Q: The target is the peroxide-responsive repressor PerR from Eubacteriales: MKYSRQRRLILDIVKSNPVHPTAEWVYQQAREEMPSIGIATVYRNLNALSNIGEIERISSADGIDRFDGNAAEHYHMQCCKCGKLIDLKAKDTAALEELRKVINTTFDVAGEDITVTTTLLRGVCDKCADTKN

The starting antibody Fv, numbered sequentially along each chain, is: VH: EVQLQESGPSLVKPSQTLSLTCSVTGDSITYDYWSWIRKFPGNKLEYMGYINPKGKTYYHPSLKSRISITRDTSKNQYYLQLNSVTTEDTATYYCASGFGYVWGAGTTVTVSS VL: DIVLTQSPATLSVTPGDSVSLSCRASQSVDIGLHWYQQKSHESPRLLIKYADDRISGIPSRFSGSGSGTDFTLSINSVETEDFGMYFCQQLEVDPHTFGGGTKLEIK

The two are predicted to dock like this:
């Protein structure tokens, strides 16, 4: 797909940001480079980029969408104390393969190979766990 | 997840300053837009303004001479200050995340002598 | 400022009816339009973001459509809990503005 200046800017904002931003946050950053950009344009491009797999749209428990510039298969944890989305890194690829096998054998989905694009988990992040010490 | 709660006086006299606090839980206020919206008697809604992730504000033009929106990221709170109020400022005041994703419960403020 | 005109002002219906609520903008707002429900003594609840994107947890009987200047909120088979006020909001052009609302009431 040929990217407009607006779509390239939006993609760059999402990919360069370690935080999983909301559409509104991306809009704020985009307006610094393109003051005339509208939030509808930002939202449409985020969806278009998600639909083609360049970024991942994550619907969290609060119903607000966040966008991850890392579209590779991975897991997220939302901290139940501070609300932050955290990328979970597997200890090794063998562990991920075993988890994928368990997912594919656990659910009653006839004749389909389940592919994980993203999964949202809940827990306590390291920063919030440390404040209890 | 995100919860917002307004606090402040329910009665303010004309010419005084209305000050409201929005307390936010479930997310840090640093990384989003945070808005003040009011609902007049008769169900008319007015978007008053916001503070953005960099602490920069936008105010409705009709209010720009009297309004101030500030935040304290260490307390996870943001604030509305409306100077020189009149009876026309009687309304229910809401804080909201983004441009309206999640709303606080609202606080009714009456401006009366 | 962009004026949002909601019609009708009041809809009187029986539970089980299907209804459509209109929001028309004085100039294009693209898909930058949200739909809210506000029941008596409650704060507004976001139903549909960006014209047609239903919020997680909102019943599937609610749907949004439109772009540009003409927008519709549809409710298939109204339930008793659906009665209340419905507002549209445009967020494409500063200042953000709201429609005057549609009251959905029991017939």
């Amino acid at each position: 797909m040929k990217y407009s200046r607006q779509r390239r800017l939006i993609l760059d904002i999402v990919k360069s940001n370690p935080v999983h931003p909301t559409a509104e946050w991306v809009y704020q950053q985009a307006r610094e480079e393109m003051p005339s950009i509208g939030i509808a344009t930002v939202y449409r491009n985020l969806n278009a980029l998600s639909n083609i797999g360049e970024i991942e749209r994550i619907s969290s428990a609060d119903g607000i969408d966040r966008f991850d510039g890392n579209a590779a298969e991975h897991y997220h944890m939302q901290c139940c104390k501070c609300g932050k989305l955290i990328d979970l890194k597997a200890k090794d690829t063998a562990a991920l393969e075993e988890l994928r096998k368990v997912i594919n054998t656990t659910f009653d989905v006839a004749g389909e190979d389940i592919t994980v694009t993203t999964t949202l988990l809940r827990g306590v992040c390291d920063k919030c766990a440390d404040t209890k010490n | 997840e995100v919860q917002l709660q307004e606090s402040g006086p329910s009665l303010v006299k004309p010419s005084q300053t209305l000050s409201l606090t929005c307390s936010v839980t479930g997310d840090s206020i640093t990384y989003d837009y945070w808005s003040w919206i009011r609902k007049f008697p008769g169900n008319k809604l007015e978007y008053m303004g916001y503070i953005n992730p960099k602490g920069k504000t936008y105010y409705h033009p009709s209010l720009k001479s009297r309004i101030s929106i500030t935040r304290d990221t260490s307390k996870n709170q943001y604030y509305l200050q409306l100077n020189s109020v009149t009876t026309e400022d009687t309304a229910t005041y809401y804080c909201a995340s983004g441009f309206g994703y999640v709303w606080g419960a609202g606080t009714t403020v009456t401006v009366s002598s | 400022d962009i004026v949002l005109t909601q019609s009708p002002a009041t809809l009187s219906v029986t539970p089980g009816d299907s209804v459509s609520l209109s929001c028309r903008a004085s100039q294009s707002v693209d898909i930058g339009l949200h739909w809210y429900q506000q029941k008596s003594h409650e704060s507004p609840r976001l139903l549909i973001k960006y014209a047609d994107d239903r919020i997680s947890g909102i019943p599937s009987r609610f749907s949004g459509s439109g772009s540009g200047t003409d927008f519709t909120l549809s409710i298939n088979s109204v339930e008793t809990e659906d009665f209340g006020m419905y507002f549209c909001q445009q967020l494409e052009v500063d200042p953000h503005t709201f429609g005057g609302g549609t009251k959905l009431e029991i017939k």

A: All structures and binding changes here are computed predictions, not measurements.

Q: After light V29P/Y50R, is the antibody predicted to attach better?

A: No, far less well. In the parent, light V29 grazes target A40, while light Y50 hydrogen-bonds to target E24 and packs against I39 and Y43. The variant has no reliable pose. Arginine may fit the ring's site poorly, or proline may distort its loop.

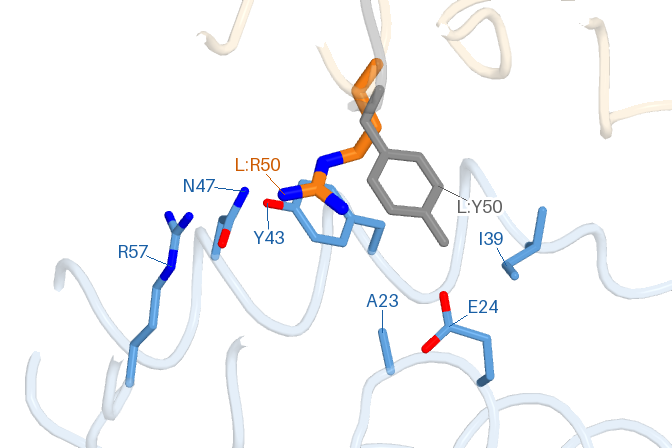
Light Y50R overlaid on the parent's pose near target E24, I39 and Y43, with the old side chain gray, the new orange and target residues blue. Dashes in these pictures mark polar contacts in a single prediction; the text follows the consensus of the predictions, so the two can differ.

Q: How would you classify heavy F99K/light G32I?

A: Strongly affinity-reducing, by prediction, with no dependable pose. The parent's heavy F99 rests against target E24, Y27 and I39, and light G32 skims target A40. Lysine may suit that partly hydrophobic patch badly, and isoleucine may crowd the glycine's space.

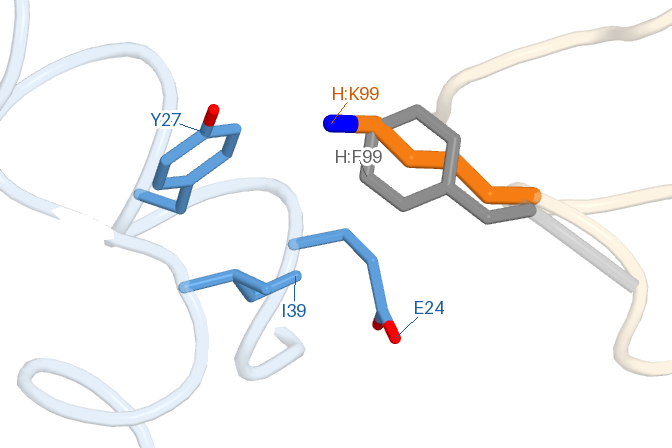
Heavy F99K overlaid on the parent's pose beside target E24, Y27 and I39.

Q: Is heavy P53I/light D53Y expected to enhance or reduce affinity?

A: It is expected to reduce it sharply. Heavy P53 lies against target W25 and Q28, while light D53 hydrogen-bonds to target Y43 and forms a salt bridge with R57. No convincing pose emerges, perhaps because the proline's rigidity or the aspartate's charge is needed.

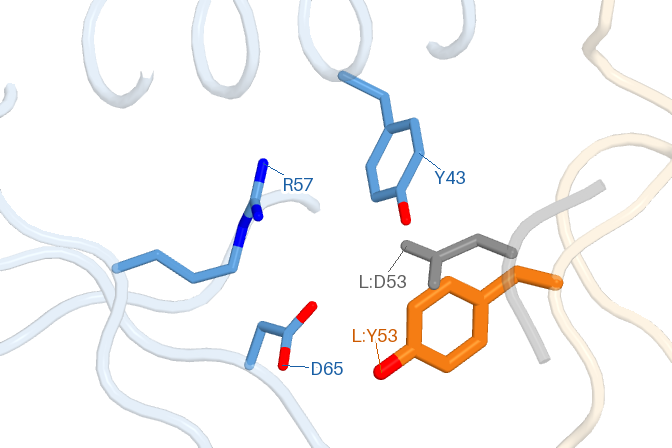
Light D53Y with target Y43, R57 and D65.

Q: Is heavy Y101W/light Y50W a predicted improvement?

A: No, a large step backward, leaving the pose uncertain. Both tyrosines hydrogen-bond to target E24, and heavy Y101 also packs against E24 and I64. Tryptophan is bulkier and lacks the hydroxyl, so either site may struggle to accommodate it.

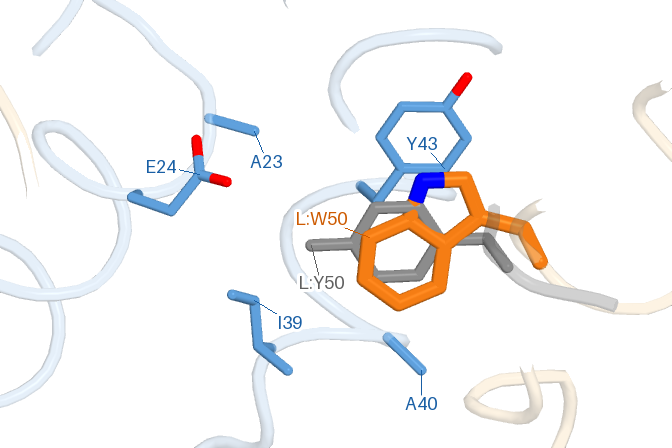
Light Y50W near target E24, I39 and Y43.

Q: Heavy D32G/Y33L: gain, loss or wash?

A: A predicted wash, so the parent stays. Glycine removes a negative charge near target E24 and makes no lasting contact. Leucine keeps the tyrosine's packing against target E24 and Q28 but loses Y27, while light K49 gains a hydrogen bond to target G63's backbone. These small effects may cancel.

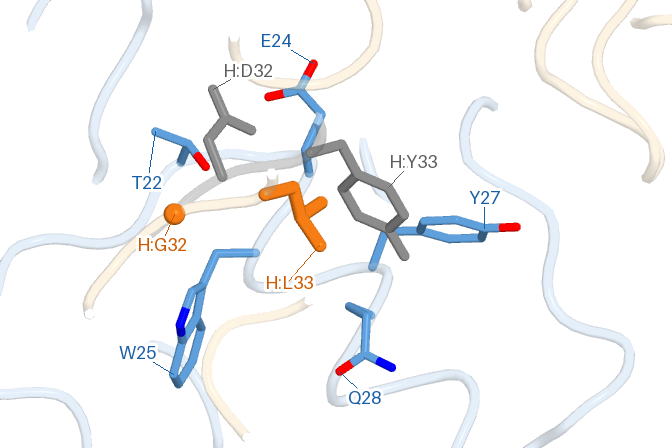
Heavy D32G/Y33L near target E24, Y27 and Q28.

Q: Is heavy Y31I/Y33F deleterious to binding?

A: No, it is predicted to be advantageous and becomes the parent. Heavy position 31 trades packing against target K84 for glancing contact with W25 and R66. Heavy F33 keeps target E24 but loses Y27 and Q28, and light I55 now meets target G63. The contacts do not clearly explain the gain.

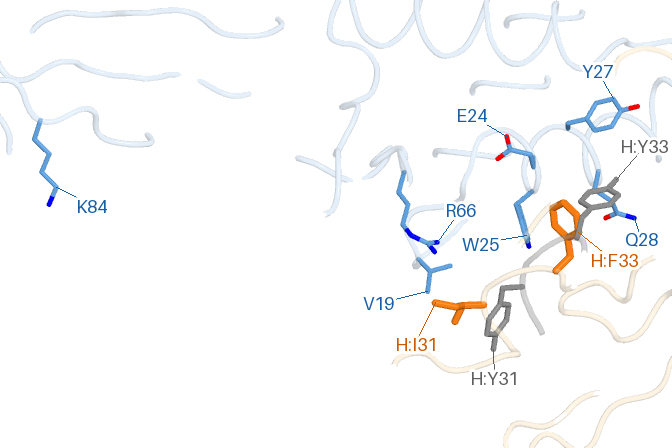
Heavy Y31I/Y33F among target E24, W25, R66 and K84.

Q: Does heavy K54D/light D53E make the antibody attach better?

A: Yes, in the prediction, and both replacements carry forward. Heavy position 54 gives up a hydrogen bond to target Q29 and puts a negative charge near E32. Light E53 keeps the hydrogen bond to target Y43 and adds packing against it, but loses the R57 salt bridge. Glutamate's longer reach may help, though the charge changes look unfavorable.

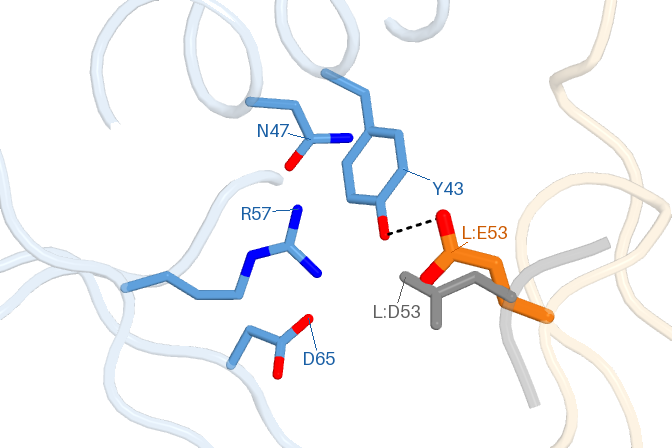
Light D53E with target Y43, R57 and D65.

Q: Which class fits heavy Y50F/light Y50F?

A: Neutral, as modelled, so neither is kept. Heavy position 50 loses its hydrogen bond and most of its contact with target Q28. Light F50 loses the bond to target E24 but still packs against I39 and Y43, suggesting that its ring matters more than the hydroxyl.

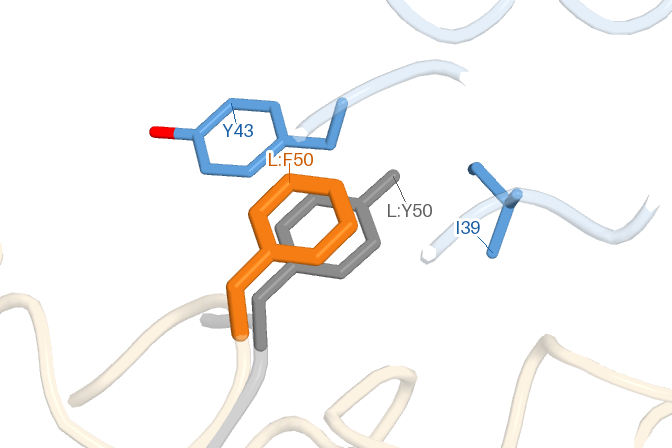
Light Y50F beside target I39 and Y43, with the parent overlaid on the variant's pose.

Q: What is expected of heavy F99D/Y101W?

A: Greatly reduced affinity is expected, with no trustworthy pose. Aspartate replaces a ring packed against target E24, Y27 and I39, and could repel E24. Tryptophan replaces a tyrosine that hydrogen-bonds to E24 and lies against target G63 and I64. Either could be responsible.

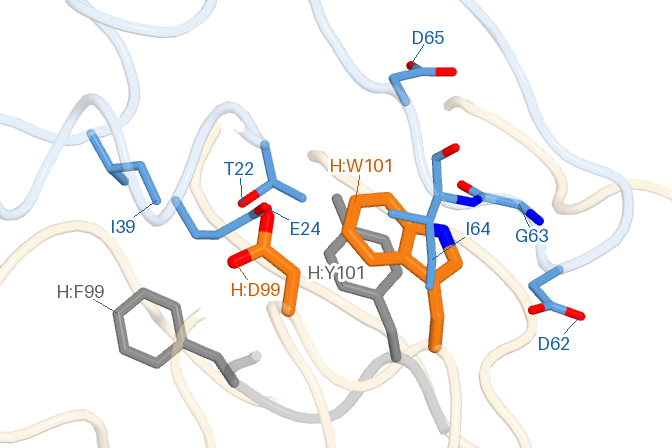
Heavy F99D/Y101W overlaid on the parent's pose near target E24, I39 and I64.

Q: Does light Y50F/H96R improve on the parent?

A: No, it is a predicted step backward. Light F50 again keeps target I39 and Y43 without the E24 bond. Light position 96, which only brushed target Y27, now forms a salt bridge with E24, while heavy Y101 loses its bond and packing there. Since light Y50F was tolerated in the earlier pair, the likelier cause is arginine competing with heavy Y101.

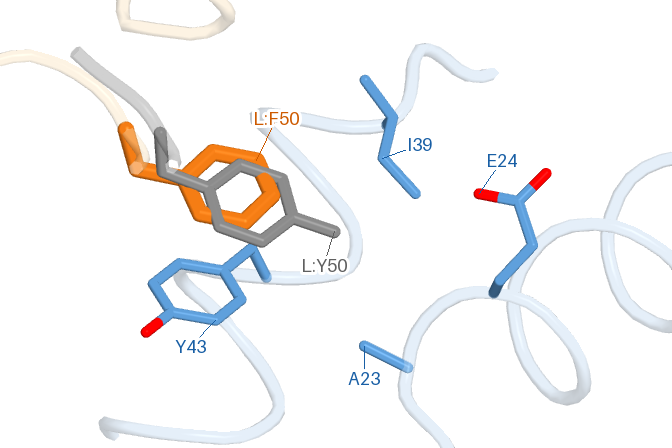
Light Y50F near target E24, I39 and Y43.

Q: Gain, loss or wash for light I31V/Y50L?

A: A large predicted loss. Light V31 hardly reaches target A40, where isoleucine packed. Light L50 keeps target Y43 but loses I39 and E24. Light E53 also loses Y43, and light K49 its bond to target G63. New contacts form elsewhere, but the smaller side chains seem to leave this patch underfilled.

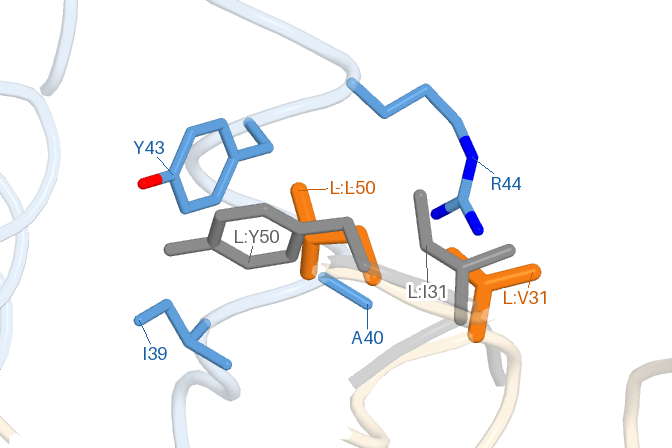
Light I31V/Y50L near target I39, A40 and Y43, with the parent overlaid on the variant's pose.

Q: Does heavy P53M/D54N harm binding?

A: Yes, it is predicted to be deleterious. Methionine keeps the proline's contact with target W25 and adds Q28. Asparagine removes the like charge near target E32 and grazes Q29, while heavy Y50 and Y58 reach target R31. These contacts do not explain the decline; losing proline may loosen the loop.

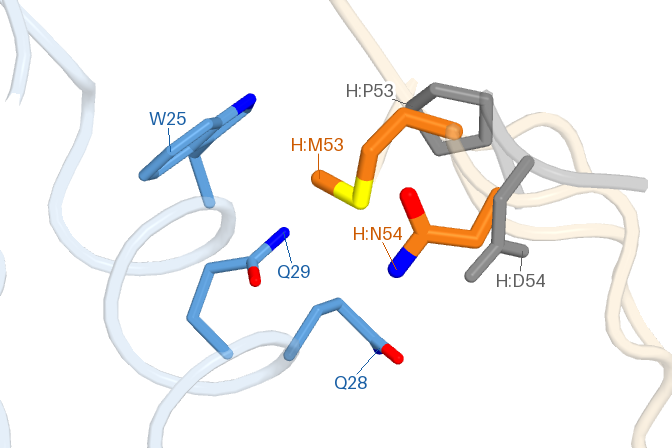
Heavy P53M/D54N near target W25, Q28 and Q29, with the parent overlaid on the variant's pose.

Q: Is attachment better after light G32R/D94S?

A: No, it is predicted to be much weaker, with no settled pose. Arginine may be too large where light G32 skims target A40, and serine cannot keep light D94's salt bridge with target R31.

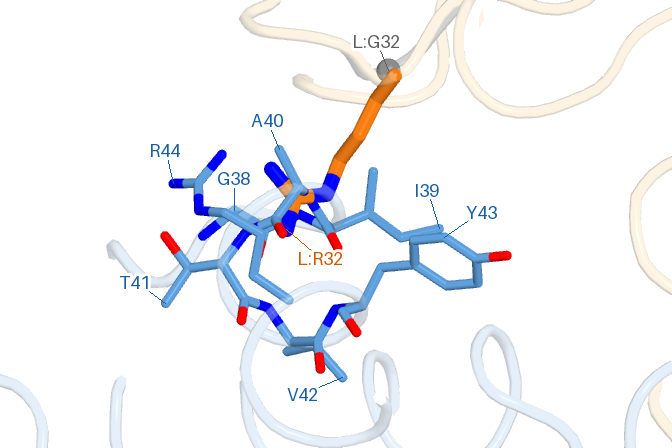
Light G32R overlaid on the parent's pose near target I39, A40 and R44.

Q: How does heavy I31S/D32N classify?

A: As affinity-enhancing in the prediction, and both are kept. Heavy I31 only grazed target R66, whereas S31 hydrogen-bonds to it through its own backbone. Heavy N32 sheds a negative charge and adds I64 to its faint contacts with target T22 and R66. Heavy D54 now packs against target W25, though light E53 loses its Y43 packing. The smaller serine may let the loop settle closer.

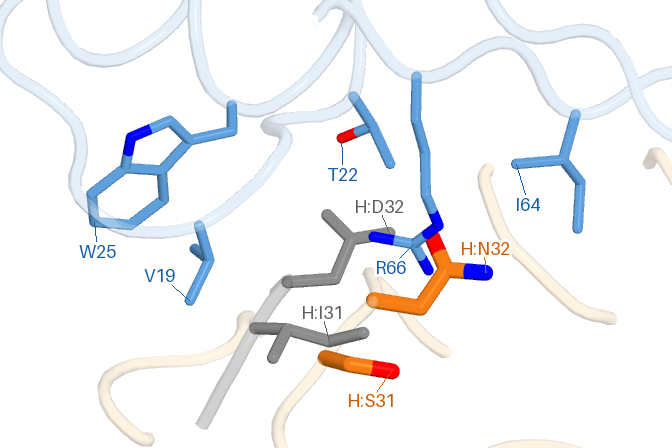
Heavy I31S/D32N near target T22, I64 and R66.

Q: Which design is best overall?

A: The one carrying heavy Y31S/D32N/Y33F/K54D and light D53E, which has a confidently modelled interface and is predicted to bind far better than the start: VH: EVQLQESGPSLVKPSQTLSLTCSVTGDSITSNFWSWIRKFPGNKLEYMGYINPDGKTYYHPSLKSRISITRDTSKNQYYLQLNSVTTEDTATYYCASGFGYVWGAGTTVTVSS VL: DIVLTQSPATLSVTPGDSVSLSCRASQSVDIGLHWYQQKSHESPRLLIKYADERISGIPSRFSGSGSGTDFTLSINSVETEDFGMYFCQQLEVDPHTFGGGTKLEIK

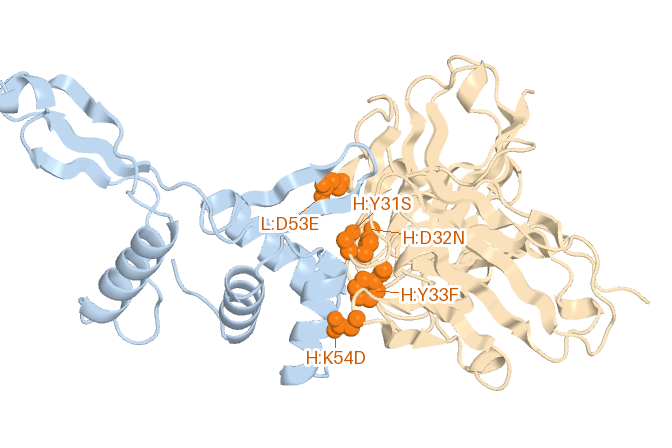
The final complex, with the target pale blue, the antibody pale orange and side chains that differ from the start as orange spheres.

Q: What does this target want from a binder?

A: The predictions favor aromatic rings around target E24, I39 and Y43: phenylalanine at heavy 99, tyrosine at heavy 101 to hydrogen-bond with E24, and tyrosine or phenylalanine at light 50. Heavy F33 and P53 cover target W25, while light I31 packs against target A40.

Around that core they favor polar partners. Light D30 pairs with target R44, and light K49 with target D65. Light E53 bonds to target Y43 and, in the final design, regains R57. Heavy D27 and the backbone of heavy S31 hold target R66, beside a neutral heavy N32.

They disfavor charge at heavy 99, tryptophan at heavy 101, arginine at light 96, bulk at light 32, losing heavy P53, and arginine, leucine or tryptophan at light 50. Every replacement comes in a pair, so these individual preferences remain inferences.